# Shaping a nanobody to a bacterial carrier domain

How does a binder cover exposed hydrocarbon without stranding the charges around it? That is the problem posed by this bacterial carrier domain-containing protein, where a largely helical, hydrophobic surface is bordered by acidic side chains. Nothing here is measured experimentally: both structures and binding effects are computational predictions.

Target sequence: MKEKIVAIIREMAAEYGWSVVSDFSDDTVLLESGLDSLGFAILVARLEEELQYDPFSMMDEPVYPRTLGEFVAVYERYAS

Starting nanobody: QVQLVESGGGLVQAGDSLRLSCAASGRTRGYVGDGWFRQALGKEREFVAVILAIFGPTYYTDSVKGRFTISRDNAKNTVYLQMNSLKPEDTAVYYCARYDASNKPYGYDEESFNYWGQGTQVTVSS

In silico complex, binder last:
């Protein structure tokens, strides 16, 4: 899961010409890594297309992951 | 196929309020956000506001900040534009637009949005 998410972030960075952090860890804060709010929304949308589910639409209570580790955990929680 | 249908336009006086609605039908793969644009007679269509799907950040063009509010009701698949303290300069056709994750230019320019409504006229008399 984490490797897939990081690969998409790097693809988007190359596509749009962003500078992103060279190393992603569980403690990486996503909105401080080179993504802005639009980039984050596009990331979630591309993950829905690839994974065929959207955990943010499936949650009963909204969760706002800040770090990569928290973001990965959200996707793993709703993986079938 | 996504279809967008605007409603709520009309003729009002300066200082009045209006609420525009944009009902979306059909499935949007890779949905990113919805926005409003407007086009005054003889002018290019300009960005007004956007709301992003994830966590709902909003952005506005400077001339409407503090007067206009974009919001979304996910259950109804409907986006709203609350327009307060309307001015004659706000007179335009207002268009709803939808952003998906396709390979469009990054940002909130007209070219970034994939789907468009037919528009609703707002006329503000002095």
């Amino acid at each position: 899961m984490k490797e897939k998410i990081v690969a998409i972030i790097r693809e988007m960075a190359a596509e749009y010409g962003w500078s992103v952090v060279s190393d992603f860890s569980d403690d990486t804060v996503l909105l401080e890594s080179g993504l802005d709010s639009l980039g984050f929304a596009i990331l979630v949308a591309r993950l829905e297309e690839e994974l065929q589910y959207d955990p943010f639409s499936m949650m009963d209570e909204p969760v706002y992951p800040r770090t990569l580790g928290e973001f990965v955990a959200v996707y793993e929680r709703y993986a079938s | 196929q996504v279809q967008l249908v605007e409603s709520g336009g009309g003729l009002v006086q300066a200082g009045d309020s209006l609420r525009l609605s944009c009902a979306a039908s059909g499935r949007t793969r890779g949905y990113v956000g919805d926005g409003w644009f407007r086009q005054a007679l003889g002018k290019e269509r300009e960005f007004v506001a956007v709301i992003l799907a994830i966590f709902g950040p909003t952005y506005y063009t400077d001339s409407v900040k503090g007067r206009f509010t974009i919001s979304r009701d996910n259950a109804k698949n409907t986006v709203y534009l609350q327009m307060n303290s309307l001015k004659p300069e706000d007179t335009a056709v207002y268009y709803c637009a939808r952003y998906d994750a396709s390979n469009k230019p990054y940002g909130y320019d007209e070219e970034s949005f994939n789907y468009w409504g037919q528009g609703t006229q707002v006329t503000v008399s002095s």

Residues are numbered sequentially along each chain, without an antibody numbering scheme. Every mutation is in the nanobody, and each mutant is compared with its parent, the best design so far.

At the start, CDR1's Val32 rests on target Ala41 and Ile42. In CDR2, Ile54 and Phe55 meet target Phe40 and Phe56, while Leu52, Pro57 and Tyr59 surround target Ser37. CDR3 places Tyr99, Tyr106 and Tyr108 around target Leu38, with Tyr106 hydrogen-bonding to target Asp36 and the Gly39 backbone.

## Ala29, Glu57 and Phe108

Q: What happens with alanine in place of Arg29, glutamate in place of Pro57 and phenylalanine in place of Tyr108?

A: Predicted affinity holds about steady, and the parent stays. Glu57 gains a hydrogen bond to target Ser37 while Tyr59 loses one, perhaps an even trade. Phe108 still covers target Leu38, and position 29 remains peripheral.

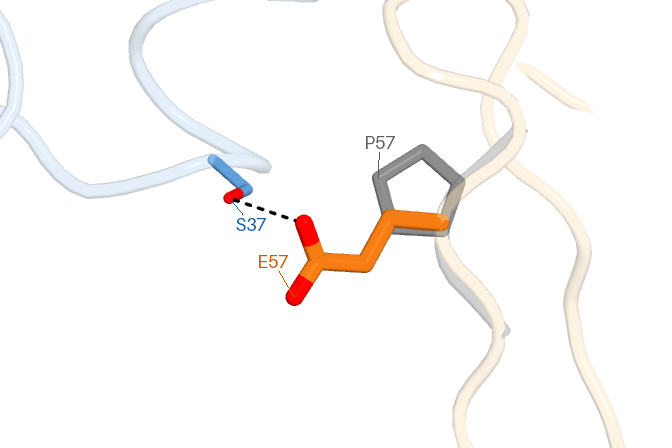
Glutamate in place of Pro57 beside target Ser37, with the old side chain gray, the new one orange and target residues blue. Each close-up shows one of several predicted models, with close polar atoms joined by dashes; the discussion ignores those that don't recur across predictions.

## Tyr30, Tyr54 and Asn107

Q: What about tyrosine in place of Gly30, tyrosine in place of Ile54 and asparagine in place of Gly107?

A: Predicted affinity falls. Tyr30 adds packing on target Ala45, Glu48 and Glu49, and Tyr54 keeps isoleucine's partners. However, Val32 and Leu52 leave target Ala41, and Lys104 approaches the like-charged target Arg46. The extra bulk may unseat the loops.

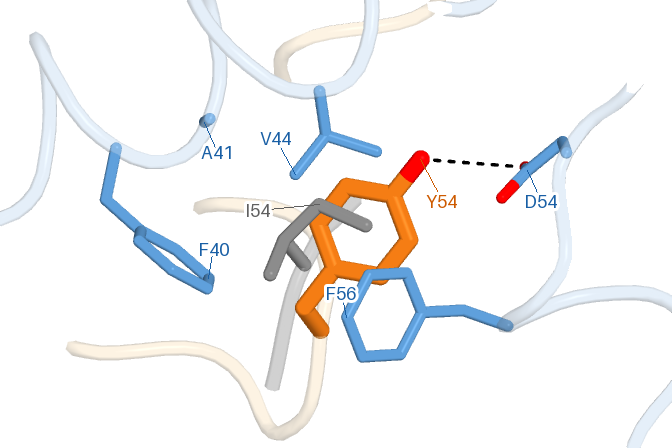
Tyrosine in place of Ile54, with target Phe40, Ala41, Val44 and Phe56.

## Ala29 and Pro54

Q: How does alanine in place of Arg29 fare with proline in place of Ile54?

A: Predicted affinity rises, making this mutant the parent. Pro54 keeps target Phe40, Val44 and Phe56, though both it and Leu52 give up target Ala41. Ala29 only grazes target Glu49. The contacts do not explain the gain; proline may stiffen CDR2 while still offering a hydrophobic face.

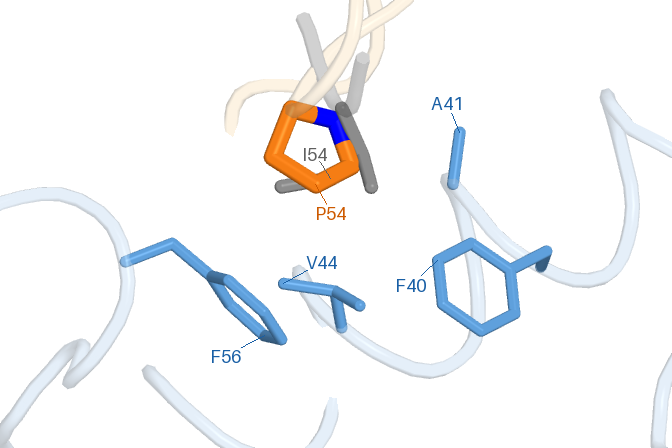
Proline in place of Ile54, with target Phe40, Ala41, Val44 and Phe56.

## Glu59 and Pro107

Q: What follows from glutamate in place of Tyr59 and proline in place of Gly107?

A: The pair lowers predicted affinity. Glu59 loses tyrosine's hydrogen bond and packing with target Ser37. Pro107 hardly reaches the target, but neighbouring Tyr106 stops packing on target Gly39, possibly because proline restricts the backbone. Either mutation could be responsible.

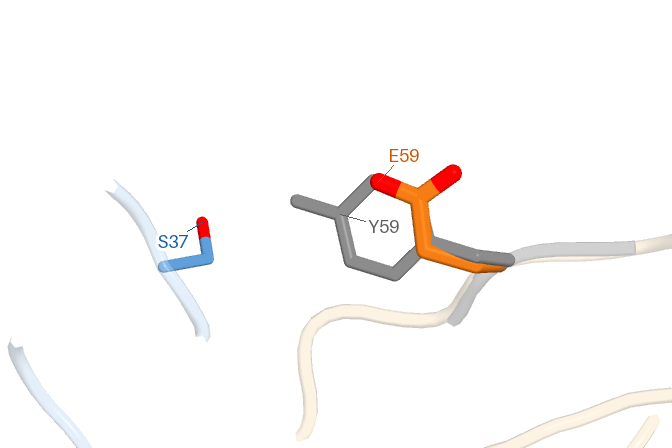
Glutamate in place of Tyr59 near target Ser37.

## Tyr53, Thr55 and Trp101

Q: What comes of tyrosine in place of Ala53, threonine in place of Phe55 and tryptophan in place of Ala101?

A: Predicted affinity falls sharply, and the mutant cannot be placed reliably. The parent's Phe55 contacts target Phe40, Phe56, Tyr64 and Pro65, a surface that threonine is probably too small to cover. Large rings replacing two marginal alanines might also crowd the interface.

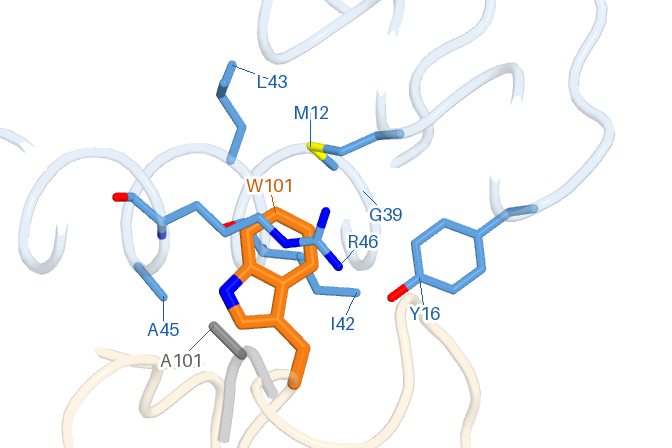
Tryptophan in place of Ala101, overlaid on the parent's pose near target Ile42, Ala45 and Arg46.

## Asp52, Leu55 and Phe106

Q: And aspartate in place of Leu52, leucine in place of Phe55 and phenylalanine in place of Tyr106?

A: The fall in predicted affinity is large, with the binding arrangement uncertain. Judging from the parent, Asp52 would bring charge against hydrophobic target Leu38, Leu55 would remove a ring from an aromatic cluster, and Phe106 would lack tyrosine's hydrogen-bonding hydroxyl. Their effects cannot be separated.

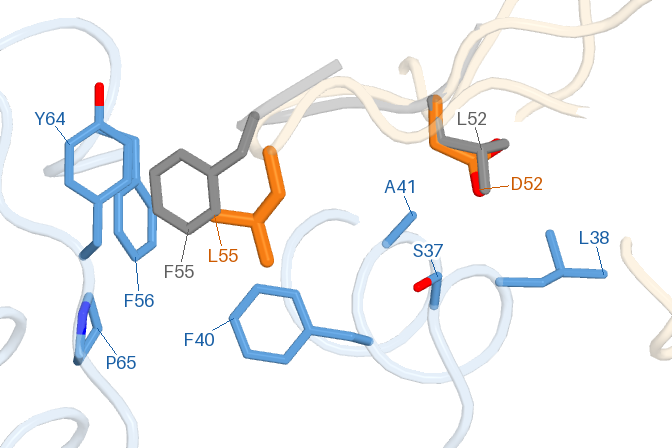
Leucine in place of Phe55 and aspartate in place of Leu52, overlaid on the parent's pose near target Leu38, Phe40, Phe56 and Tyr64.

## Glu30, Ala32 and Ala57

Q: What do glutamate in place of Gly30, alanine in place of Val32 and alanine in place of Pro57 do?

A: Predicted affinity falls steeply, and no dependable pose emerges. Glu30 would sit near target Glu49, inviting repulsion. Ala32 would offer target Ala41 and Ile42 less hydrocarbon than valine does, and Ala57 removes the ring beside target Ser37. All three explanations are tentative.

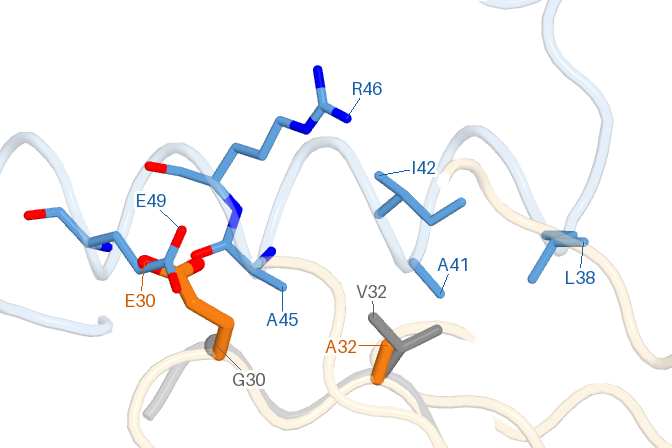
Alanine in place of Val32 and glutamate in place of Gly30, overlaid on the parent's pose near target Ala41, Ile42 and Glu49.

## Asp107 and Asn108

Q: How does the nanobody respond to aspartate in place of Gly107 and asparagine in place of Tyr108?

A: Its predicted affinity falls a long way. Neither new residue holds a lasting target contact, whereas Tyr108 packs on target Leu38 in the parent. Small polar groups are likely poor cover for leucine, and losing glycine may also strain the loop.

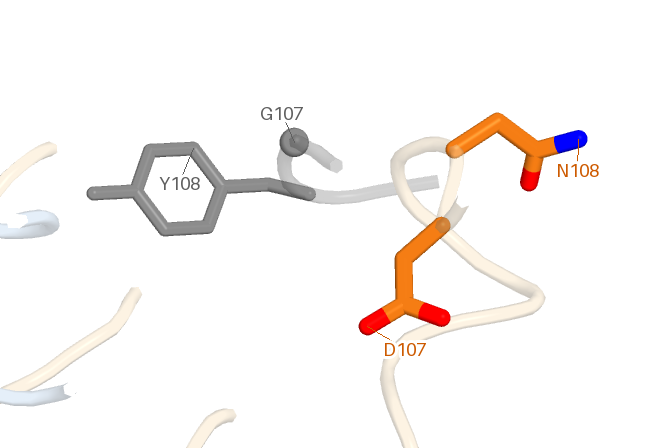
Asparagine in place of Tyr108 and aspartate in place of Gly107, with the parent overlaid on the new pose and no target residue close enough to draw.

## Leu29, His31 and Val52

Q: What results from leucine in place of Ala29, histidine in place of Tyr31 and valine in place of Leu52?

A: Predicted affinity falls. Leu29 and the Gly30 backbone engage target Glu48, while His31 stays marginal. The shorter Val52 loses leucine's packing on target Ser37 and Leu38, and Pro54 slips off target Phe40. Gains at the rim apparently cannot offset looser central packing.

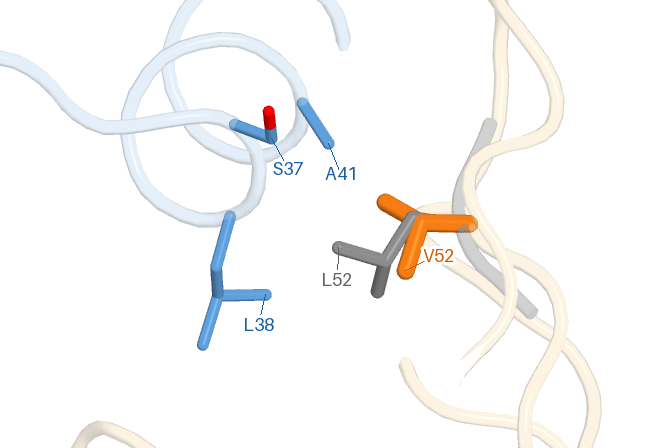
Valine in place of Leu52, with target Ser37, Leu38 and Ala41.

## Lys30 and Asp55

Q: What is the effect of lysine in place of Gly30 and aspartate in place of Phe55?

A: A severe fall in predicted affinity results, without a trustworthy pose. Lysine might suit nearby target Glu49, but aspartate would replace a ring with a charge among target Phe40, Phe56 and Tyr64. Burying that charge is probably costly, though losing Gly30 could matter too.

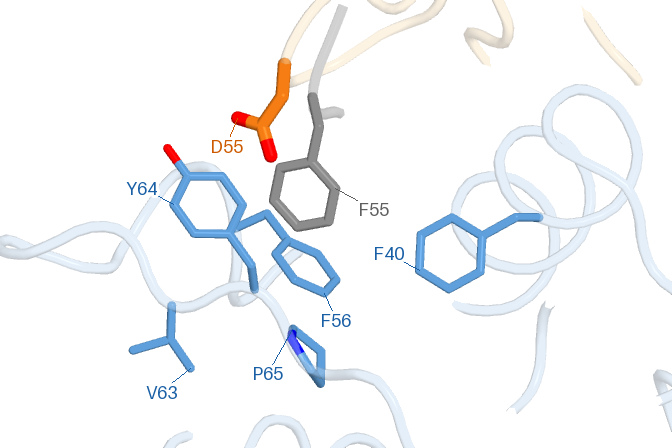
Aspartate in place of Phe55, overlaid on the parent's pose among target Phe40, Phe56, Tyr64 and Pro65.

## Thr31, Arg53 and Glu57

Q: What about threonine in place of Tyr31, arginine in place of Ala53 and glutamate in place of Pro57?

A: Predicted affinity rises, and all three carry forward. Arg53 forms a salt bridge with target Asp54, beyond alanine's reach, and Glu57 hydrogen-bonds to target Ser37. Thr31 makes little contact, but nearby Arg27 pairs with target Glu49, while Ala29 and the Gly30 backbone engage target Glu48. Better pairing with the acidic rim plausibly explains the gain.

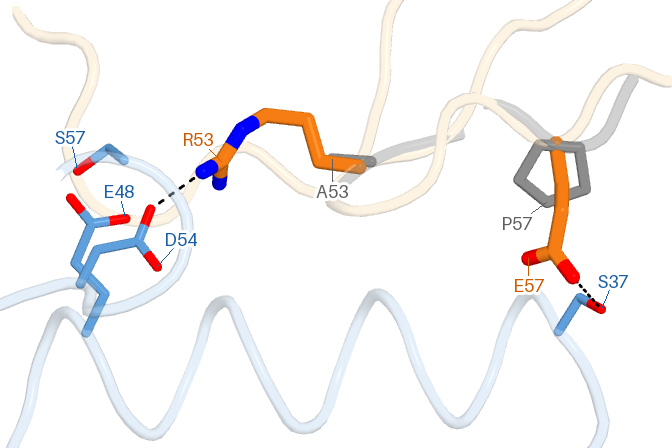
Arginine in place of Ala53 and glutamate in place of Pro57, with target Ser37, Glu48 and Asp54.

## Lys27, Tyr101 and Phe106

Q: How do lysine in place of Arg27, tyrosine in place of Ala101 and phenylalanine in place of Tyr106 fare?

A: Together they lower predicted affinity. Lys27 preserves the salt bridge to target Glu49, and Tyr101 adds packing there. Phe106 still meets target Tyr16, Trp18, Leu38 and Ile42, but loses the hydrogen bonds to target Asp36 and Gly39. The missing hydroxyl is a likely cause, although other contacts also disappear.

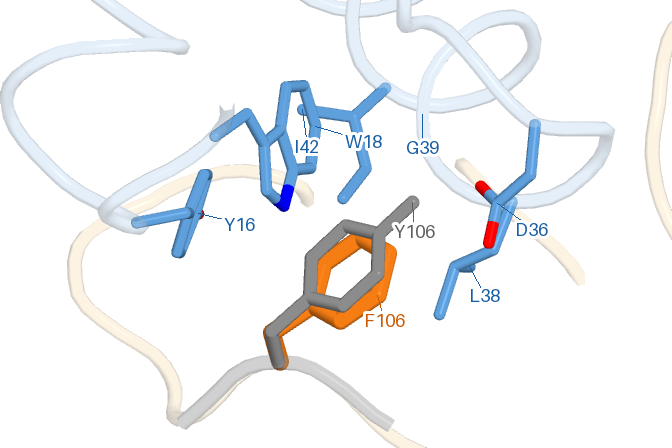
Phenylalanine in place of Tyr106, with target Tyr16, Trp18, Asp36 and Gly39.

## Ala53, Ile54 and Pro57

Q: What happens with alanine in place of Arg53, isoleucine in place of Pro54 and proline in place of Glu57?

A: Predicted affinity falls with these starting residues restored. Ile54 regains target Ala41, but the salt bridge to target Asp54 vanishes, as do both CDR2 hydrogen bonds to target Ser37. The extra packing seems insufficient compensation.

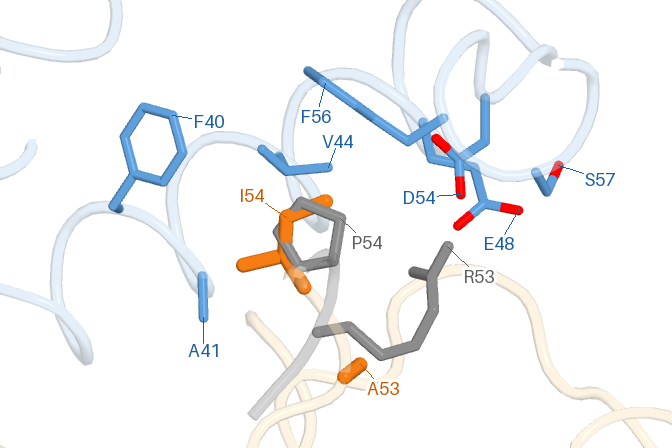
Isoleucine in place of Pro54 and alanine in place of Arg53, with target Phe40, Ala41, Asp54 and Phe56.

## Ile29, Ala53 and Phe108

Q: And isoleucine in place of Ala29, alanine in place of Arg53 and phenylalanine in place of Tyr108?

A: This mutant's predicted affinity falls. Phe108 keeps target Leu38, and Ile29 extends its packing from target Glu48 to Glu49. Yet Arg27 loses its salt bridge to that glutamate, and Ala53 cannot pair with target Asp54. Trading ion pairs for hydrocarbon appears unfavorable at this rim.

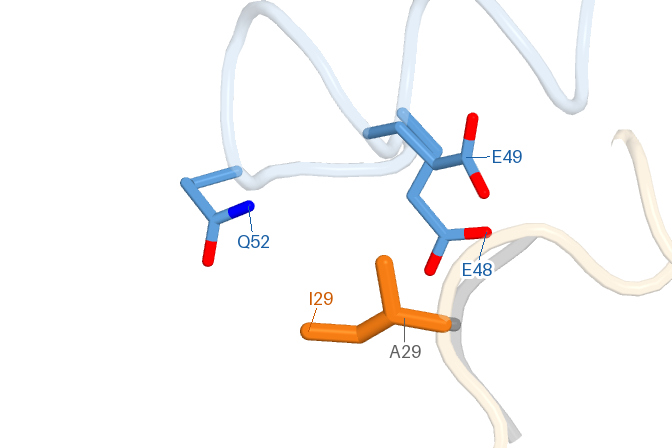
Isoleucine in place of Ala29, with target Glu48, Glu49 and Gln52.

## Asn59, Leu99 and Thr100

Q: What follows from asparagine in place of Tyr59, leucine in place of Tyr99 and threonine in place of Asp100?

A: Predicted affinity rises, giving a new parent. Asn59 lets go of target Ser37, Leu99 only brushes the target Leu38 that tyrosine packs against, and position 100 has no persistent contact before or after. The contacts cannot account for this gain. Removing a negative charge near an acidic target, or changing loop shape, might contribute.

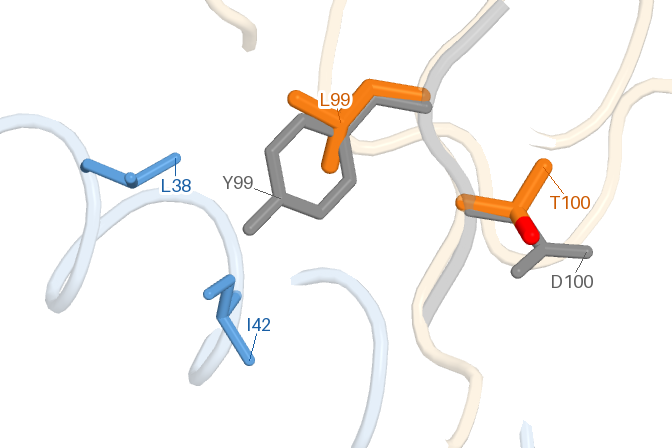
Leucine in place of Tyr99 and threonine in place of Asp100, with target Leu38 and Ile42.

## Tyr32, Tyr52 and Phe104

Q: What comes of tyrosine in place of Val32, tyrosine in place of Leu52 and phenylalanine in place of Lys104?

A: Predicted affinity falls heavily. Tyr32 adds packing on target Leu38, Tyr52 keeps that residue but loses target Ser37, and Phe104 settles on target Tyr16. Meanwhile Tyr106 loses target Leu38 and both its hydrogen bonds, suggesting that the new rings displace it.

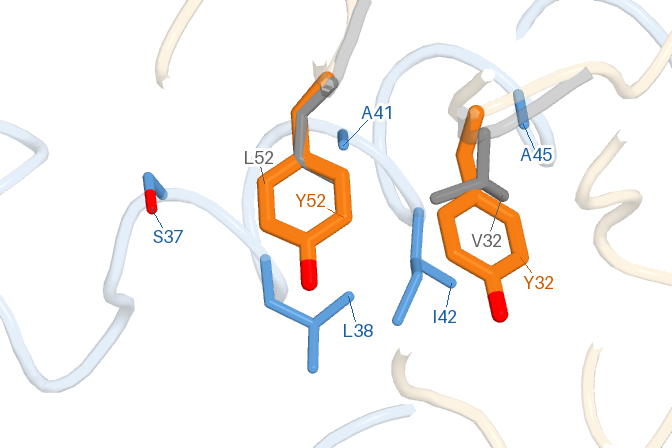
Tyrosine in place of both Val32 and Leu52, with target Ser37, Leu38, Ala41 and Ile42.

## Val31 and Gln53

Q: What do valine in place of Thr31 and glutamine in place of Arg53 do?

A: They lower predicted affinity. Val31 remains peripheral, neutral Gln53 cannot keep the salt bridge to target Asp54, and Ala101 leaves target Arg46. Every mutant that removes Arg53 falls, which implicates its charge, though it is never changed alone.

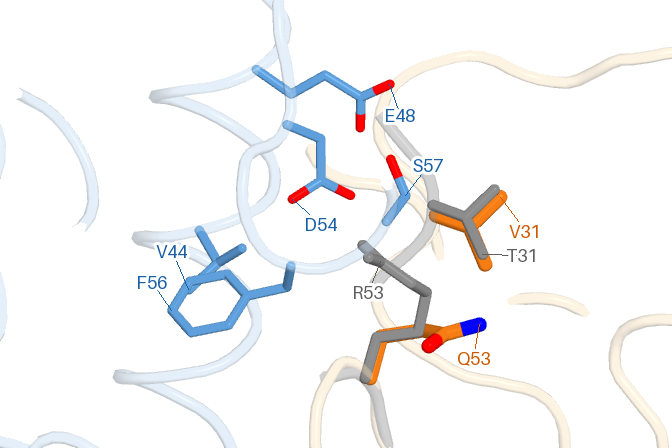
Glutamine in place of Arg53 and valine in place of Thr31, with target Glu48 and Asp54.

## What this target wants

The best design carries Ala29, Thr31, Arg53, Pro54, Glu57, Asn59, Leu99 and Thr100. Its predicted affinity is far above that of the starting nanobody, and its interface is modelled with confidence.

Final nanobody: QVQLVESGGGLVQAGDSLRLSCAASGRTAGTVGDGWFRQALGKEREFVAVILRPFGETNYTDSVKGRFTISRDNAKNTVYLQMNSLKPEDTAVYYCARLTASNKPYGYDEESFNYWGQGTQVTVSS

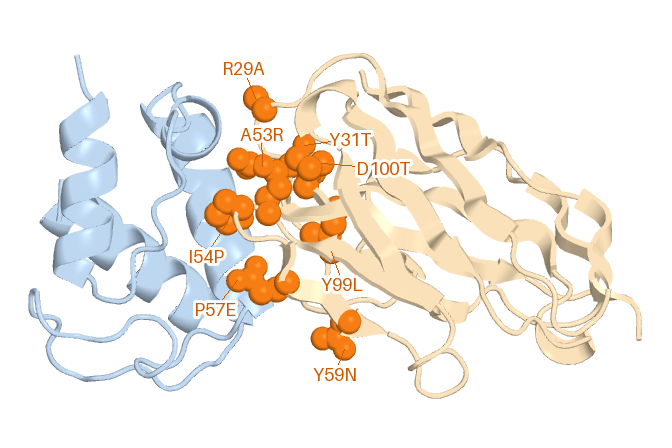
The final complex, with the target pale blue, the nanobody pale orange and side chains that differ from the start as orange spheres.

Because mutations come in groups, individual preferences are inferences. The predictions favor two aromatic anchors: Phe55 among target Phe40, Phe56, Tyr64 and Pro65, and Tyr106 beside target Tyr16 and Trp18, hydrogen-bonded to target Asp36 and Gly39. Between them, they favor moderate aliphatic side chains, with Val32 on target Ala41 and Ile42, Leu52 on target Leu38, and compact Pro54 against target Phe40 and Val44. A ring at position 108 completes the cover of target Leu38.

At the rim, they favor positive Arg53 opposite target Asp54, Gly30 with its backbone bonded to target Glu48, and small Ala101 by target Ala45 and Arg46. They disfavor charges on the hydrophobic patch, shrinking or enlarging positions 32 and 52, replacing Gly30 or Gly107, and added packing that costs Tyr106 its hydrogen bonds.